# A helical minibinder at a tyrosine site on AgxP

A tyrosine stands out on one helix of the target, AgxP from Pantoea ananas, offering both an aromatic face and a hydroxyl group. Around it lies a largely nonpolar surface, bordered by acidic side chains and accessible backbone. The binder is a 71-residue miniprotein. All structures and binding outcomes described here are computed, not measured.

Target sequence: MKTLFLSVITLFFYTNASASEKVACIDNNVVQETYECINNEVNVVELSLNKEYQAAKKRINDVYSGSVKDRDEYLRVFTESQRSWLKYRDGDCELASMAAEKNSDASMAYRRICVADLDRERITKIKKVPYG

Starting binder sequence: MTEEEKAEQAFIDYQRLVAKNRKHFDNIELLKALIAEAKRLLKEYNFDFSKKFQLGVRIIDLEEKIKRLEQ

Modelled complex:
Amino acid sequence: MKTLFLSVITLFFYTNASASEKVACIDNNVVQETYECINNEVNVVELSLNKEYQAAKKRINDVYSGSVKDRDEYLRVFTESQRSWLKYRDGDCELASMAAEKNSDASMAYRRICVADLDRERITKIKKVPYG
Amino acid sequence: MTEEEKAEQAFIDYQRLVAKNRKHFDNIELLKALIAEAKRLLKEYNFDFSKKFQLGVRIIDLEEKIKRLEQ
Repeated sequence: MKTLFLSVITLFFYTNASASEKVACIDNNVVQETYECINNEVNVVELSLNKEYQAAKKRINDVYSGSVKDRDEYLRVFTESQRSWLKYRDGDCELASMAAEKNSDASMAYRRICVADLDRERITKIKKVPYG
Repeated sequence: MTEEEKAEQAFIDYQRLVAKNRKHFDNIELLKALIAEAKRLLKEYNFDFSKKFQLGVRIIDLEEKIKRLEQ
């Protein structure tokens, strides 16, 4: 009776480990799986961007711990800079989406790839805030 | 030119070629040639993930267009 439970547990682990290790979006030719890989990449980069943005705010607070007035002004301009950048990103990635037919899955995929690319560039930039 | 610069130029040239030929996308032999070229580029160059994803999406999209035309 105890040996049957061990066999079932082993099969479960092999199945799960194998699925999580095989993200080969480009060579699958499975449309849904490829778009899911792109979406997962975008989600990871978006989370990283949010974390780096919060880290930059913390650095600004630390640098200006001696002057609330200078801190608040820098944070205001930094927040405005980020808002303006998001508008630029969305416009630039609209151009990327035009590589495929409007309202197609491919068009959306091109937009999302562009979002991830620009987010990575922005992360590099905001890691240097303030004054880098 | 560096290997990265060569790959980037080949990628740009391909995507521009696709755009120039969009008016001919009812031609299945053209679509097959564009798919074959995307696959060749993926084999010949070590692209970053962004360019690999974009070529993968191109192949899928053109294959779907062929399926619709063959209905």

The binder lays its third helix across this tyrosine, Y110. Along that helix, F53, Q54, V57 and I60 cover target residues that include Y35, I38, Y110 and I113, and D61 rests against the target's A106. Binder S50 forms a hydrogen bond with target D117, and binder K65 pairs with target E101. The binder's R22 and R58 reach the target backbone around M98 and A99.

Each design changes the incumbent, the best binder so far, and is judged against it.

## 1. S50T+D61A

Assuming the binder acquires S50T+D61A, the complex is predicted to be far less stable. Both positions lie on helix 3, where S50 bonds to target D117 and D61 leans on target A106. Threonine keeps the hydroxyl but adds a methyl beside it, while alanine removes the carboxylate at 61. The variant has no reliable placement on the target, and the loss cannot be assigned to either change. The starting binder remains the incumbent.

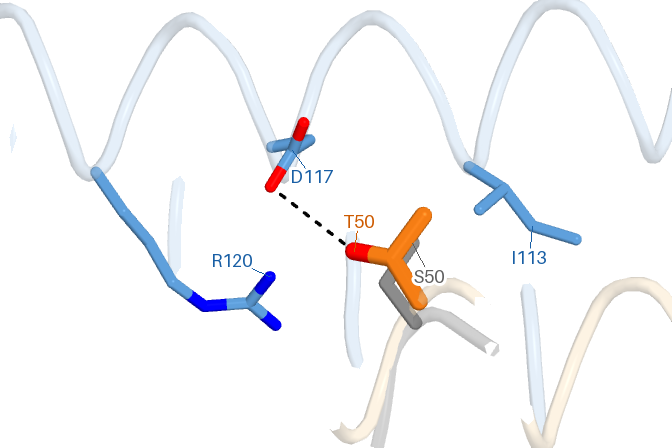
S50T beside target I113, D117 and R120, with the old side chain in gray, the new one in orange and target residues in blue. In every panel, a dashed line is a polar contact in that particular model; the text follows the consensus of the predictions, so the two can differ.

## 2. Q9E+N46A

With Q9E+N46A applied, predicted binding to the target is enhanced. Position 9 is in the binder's first helix and position 46 in a loop, and neither keeps steady contact with the target before or after. Elsewhere, binder F49 comes to rest against target K22. An indirect effect on how helix 3 is presented is plausible, but the contacts establish neither the cause nor which change matters. Both are carried forward in the new incumbent.

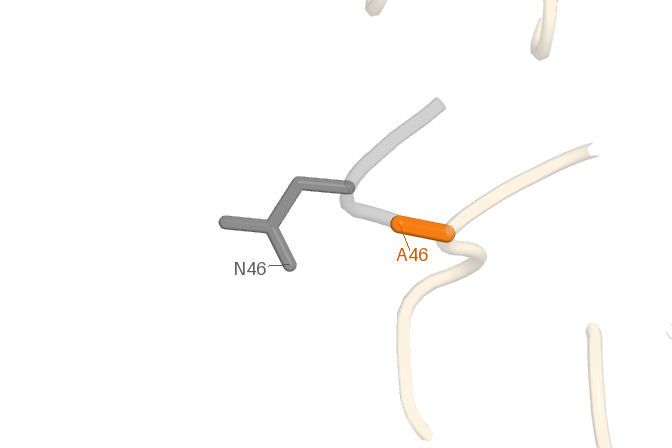
N46A in the binder, with no target residue near enough to be drawn.

## 3. D61W

Introduced into this binder, D61W is a large setback for predicted binding. The short aspartate that lies against target A106 gives way to a bulky indole, and no dependable binding arrangement emerges. Made alone, this change shows that position 61 is sensitive. There may be too little room for the ring, or the negative charge may be useful there.

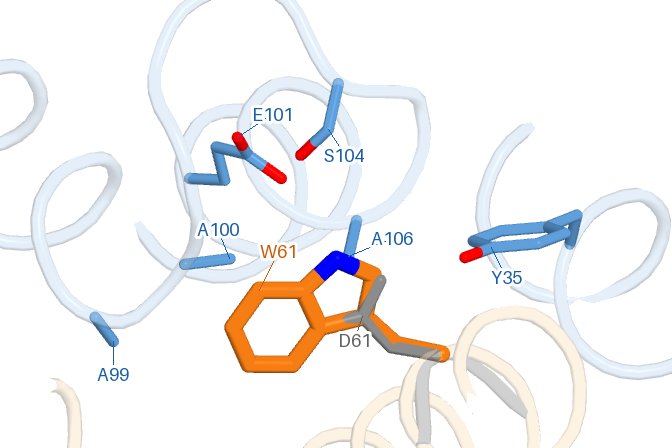
D61W laid onto the earlier design's pose, near target Y35, A99, E101 and A106.

## 4. R58E+D61S

R58E+D61S is likely a major setback in the modelled complex. In the incumbent, R58 hydrogen-bonds to the backbone of target A99 and to Y110, and also lies against that tyrosine. Glutamate is shorter, oppositely charged and unable to donate such bonds, while serine shortens the side chain facing target A106. Either could contribute, and the resulting complex is too uncertain to inspect.

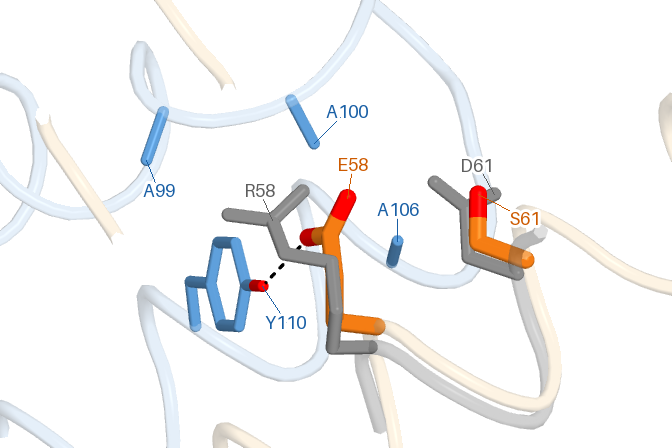
R58E+D61S with target A99, A100, A106 and Y110.

## 5. Q15I+R58Y

Against the target, the Q15I+R58Y variant is predicted to perform far worse than the incumbent. Q15, on the binder's first helix, only grazes target Y110, whereas R58 engages it closely. A tyrosine at 58 could in principle stack with that ring, but lacks arginine's flexible reach and fan of hydrogen-bond donors. This makes R58Y the likelier cause, although Q15I is not excluded and the variant finds no well-defined position.

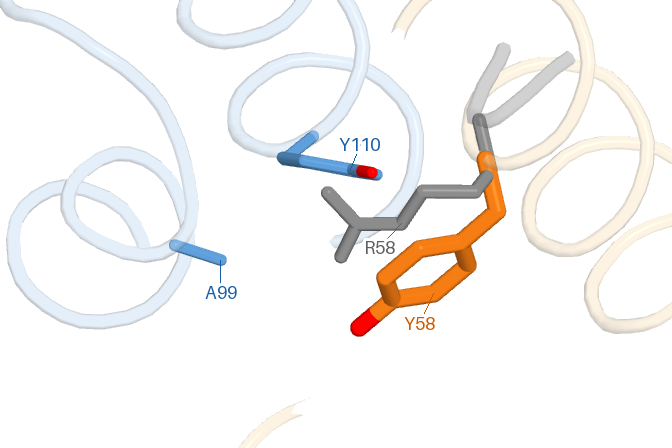
R58Y next to target A99 and Y110.

## 6. S50D+G56P

Introducing S50D+G56P into the binder sharply decreases its computed affinity. Aspartate puts a negative charge where serine bonded to the acidic target D117. G56 has no lasting target contact, but it sits within helix 3, where proline would interrupt the backbone hydrogen bonding. With no trustworthy structure for the complex, charge repulsion and helix distortion both remain inferences.

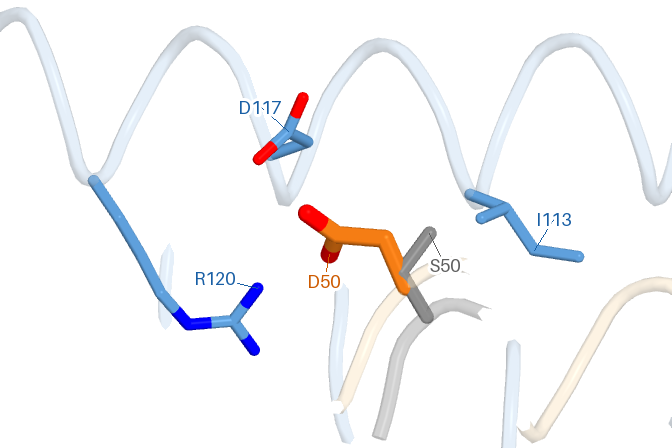
S50D near target I113, D117 and R120.

## 7. R58T+E63K

Should the binder acquire R58T+E63K, the complex is expected to be much less stable. Threonine is probably too short to span target Y110 and the A99 backbone as arginine does. E63, also on helix 3, makes no persistent contact with the target, although reversing its charge could act indirectly. The binding geometry is unresolved, and the two effects cannot be separated.

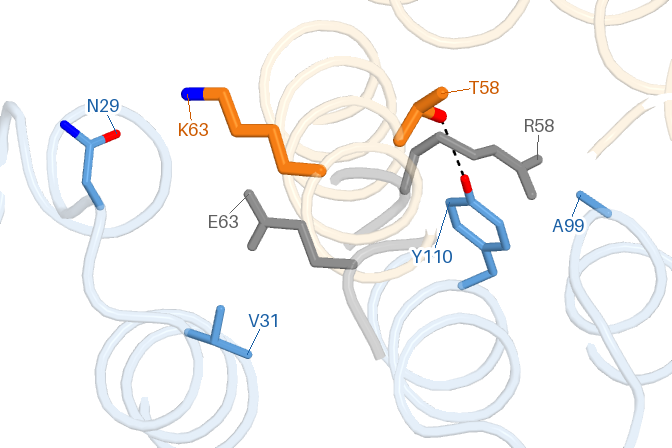
R58T+E63K with target N29, V31, A99 and Y110.

## 8. S50A

With S50A applied, modelled binding is greatly reduced. Alanine still touches target D117 but has no hydroxyl to donate a hydrogen bond to it. Binder R22 also loses its bond to the backbone of target M98. Since the change removes only a hydroxyl, it strongly suggests that the bond to D117 helps anchor the binder and that mere contact is no substitute.

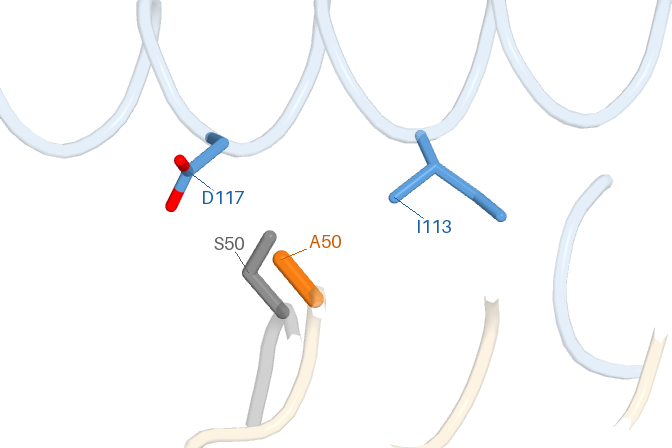
S50A beside target I113 and D117.

## 9. F49K+D61K

In this binder, F49K+D61K is a severe setback for predicted binding. F49, early in helix 3, lies against target K22, so lysine there trades a nonpolar ring for a potentially repulsive charge. D61K lengthens the side chain at target A106 and reverses its charge. The variant cannot be placed with any certainty, and either change may be responsible.

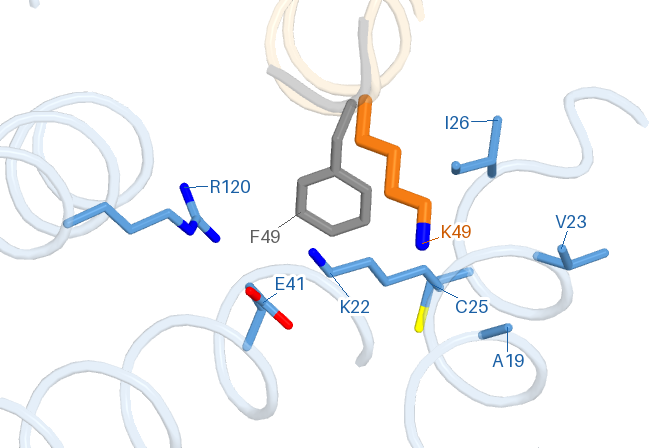
F49K laid onto the earlier design's pose, among target residues including K22, C25, I26 and E41.

## 10. S50H+I60H

S50H+I60H is, by prediction, a large step back. Histidine can form hydrogen bonds, but is much bigger than the serine that meets target D117. At 60, it replaces an aliphatic side chain resting on target V31 and T34 with a flat, polar ring. Poor fit at either site is plausible, though no credible complex emerges to distinguish them.

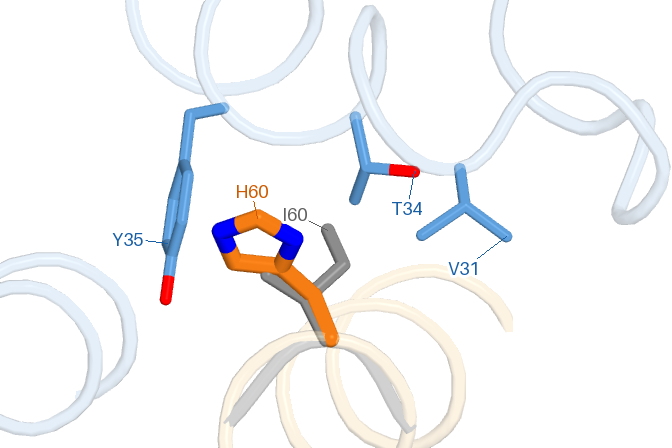
I60H laid onto the earlier design's pose, with target V31, T34 and Y35.

## 11. F53L

Against the target, the F53L variant is computed to perform better than the incumbent. Phenylalanine at this helix 3 position contacts target I38, E41 and I113. Leucine keeps the isoleucines and exchanges E41 for C37, so a smaller aliphatic group may suit this nonpolar patch better. The gain comes even though binder F49 leaves target K22 and binder K52 leaves target I26. F53L joins Q9E and N46A in the incumbent.

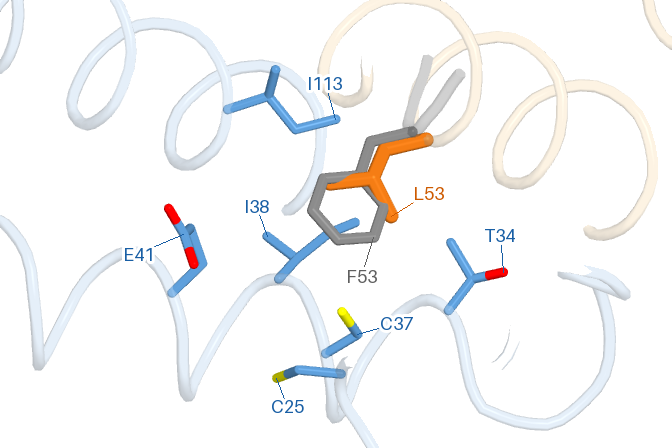
F53L among target residues including C37, I38, E41 and I113.

## 12. G56Y+R58I

Introducing G56Y+R58I greatly lowers the binder's predicted affinity. Isoleucine retains contact with target Y110 but forfeits arginine's hydrogen bonds to that residue and the A99 backbone. Where G56 only brushed target T34, tyrosine reaches target I26. Binder F49 and K52 also meet I26, and F49 regains target K22, while binder V57 and I60 lose target Y35. The helix appears to shift toward I26, and the new packing evidently does not make up for what is lost.

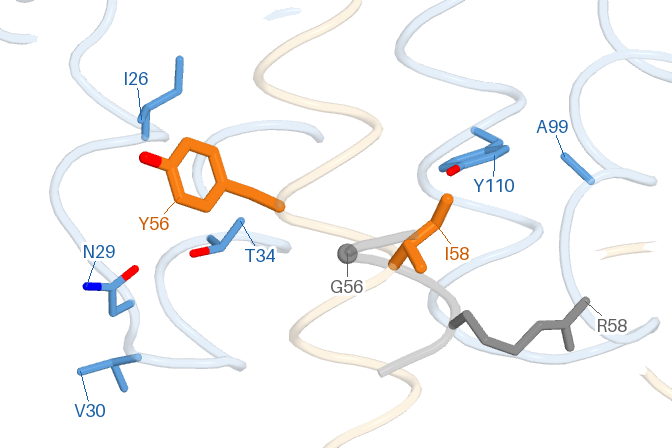
G56Y+R58I with target residues including I26, T34, A99 and Y110.

## 13. V57N+K65H

If the binder takes on V57N+K65H, the modelled complex is far less stable. V57 sits in the middle of the interface among target Y35, A106, A109 and Y110, where burying a polar amide is probably costly. Histidine, shorter than lysine and mostly neutral, is unlikely to preserve the salt bridge from K65 to target E101. No firm binding mode is found, and neither change is tested alone.

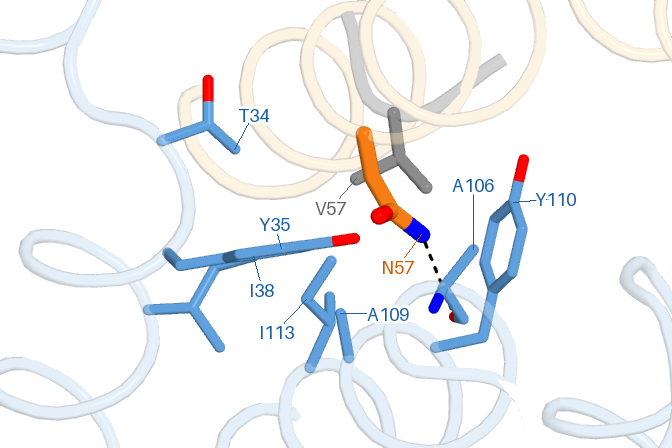
V57N among target residues including Y35, A106, A109 and Y110.

## 14. G56T+R58W

With G56T+R58W applied, binding is expected to be much weaker. Tryptophan lies against target Y110 without reproducing arginine's hydrogen bonds, and threonine only skims target I26. Binder F49 and K52 gain contact with I26, while binder I60 loses target Y35 and binder R22 loses its bond to target M98. The resemblance to design 12 suggests that packing alone is insufficient at 58, although both designs also replace G56.

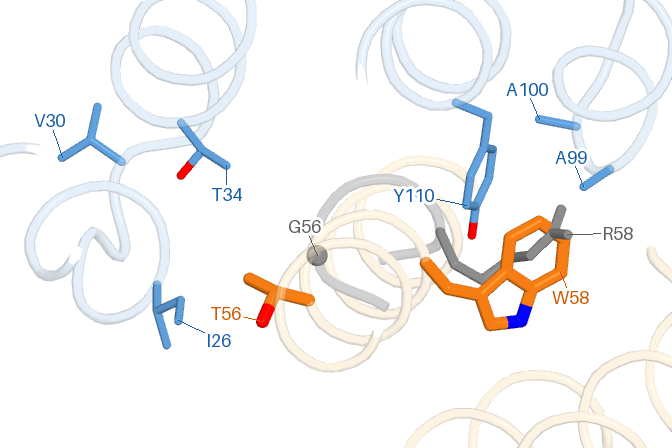
G56T+R58W with target residues including I26, T34, A99 and Y110.

## 15. L53A+I66V

Introduced into this binder, L53A+I66V is an improvement for predicted binding. Alanine gives up target C37 but still touches I38 and I113, and binder K52 returns to target I26. Position 66, late in helix 3, has no steady target contact as either residue. A smaller side chain at 53 may let the helix settle more comfortably, in keeping with design 11, but I66V could share the credit. Both changes enter the incumbent.

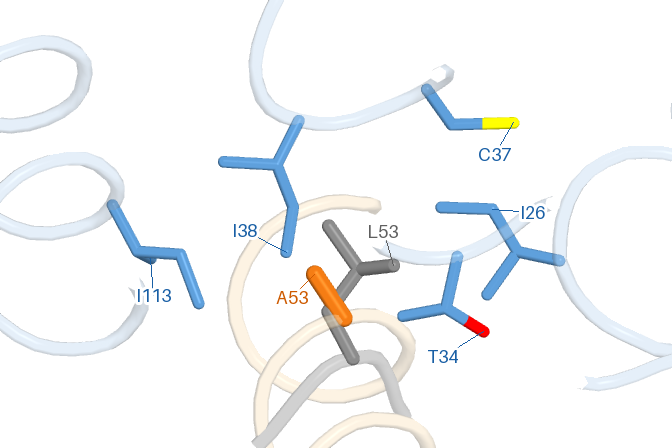
L53A near target I26, T34, C37, I38 and I113.

## 16. K52F

K52F is likely a setback for computed binding. Phenylalanine rests on target I26 just as lysine does, while the nearby binder F49 moves from target C37 to I38. Lysine's hydrocarbon stem may already supply the packing this position needs, though the contacts do not clearly explain the decline. The incumbent keeps K52.

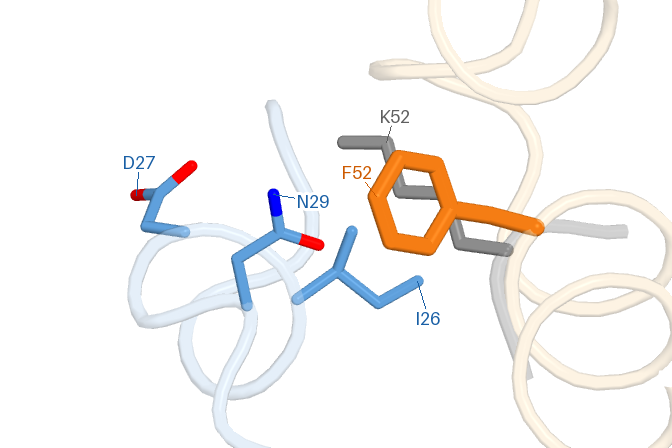
K52F beside target I26, D27 and N29.

## The resulting binder

Design 15 is the best overall, differing from the start by Q9E+N46A+F53A+I66V. It is predicted to bind far better than the starting binder, and its interface is modelled with confidence.

Final binder sequence: MTEEEKAEEAFIDYQRLVAKNRKHFDNIELLKALIAEAKRLLKEYAFDFSKKAQLGVRIIDLEEKVKRLEQ

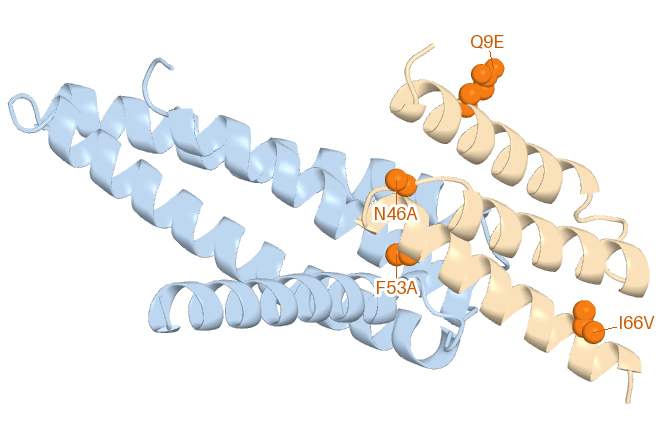
The whole final complex, with the target in pale blue, the binder in pale orange and side chains that differ from the start as orange spheres.

## What the target asks of a binder

The predictions favor a helix with a compact nonpolar face and well-placed hydrogen-bond donors. The clearest case is serine at binder position 50, bonded to target D117. Arginine appears to suit 58, where it both covers target Y110 and bonds to it and to the A99 backbone, although every replacement comes paired with another change. From a loop, binder R22 adds a bond to the backbone of target M98.

At binder position 53, facing target I38 and I113, the predictions prefer leucine to phenylalanine, and the best design carries alanine. Binder Q54 and V57 cover the area around target Y110, and binder I60 meets target V31, T34 and Y35. At the margins, binder F49 lies on target C37 and E41, K52 on target I26, and D61 on target A106. The starting salt bridge from binder K65 is absent from the final interface.

The changes most directly disfavored are removing the hydroxyl at 50, placing tryptophan at 61 and, less severely, placing phenylalanine at 52. Paired changes also caution against replacing G56 or R58, exchanging D61 even for a small residue, and putting polar groups at 49, 57 or 60. Overall, the predictions favor keeping the hydrogen bonds to D117, Y110 and A99 while trimming bulk opposite the target's I38 and I113.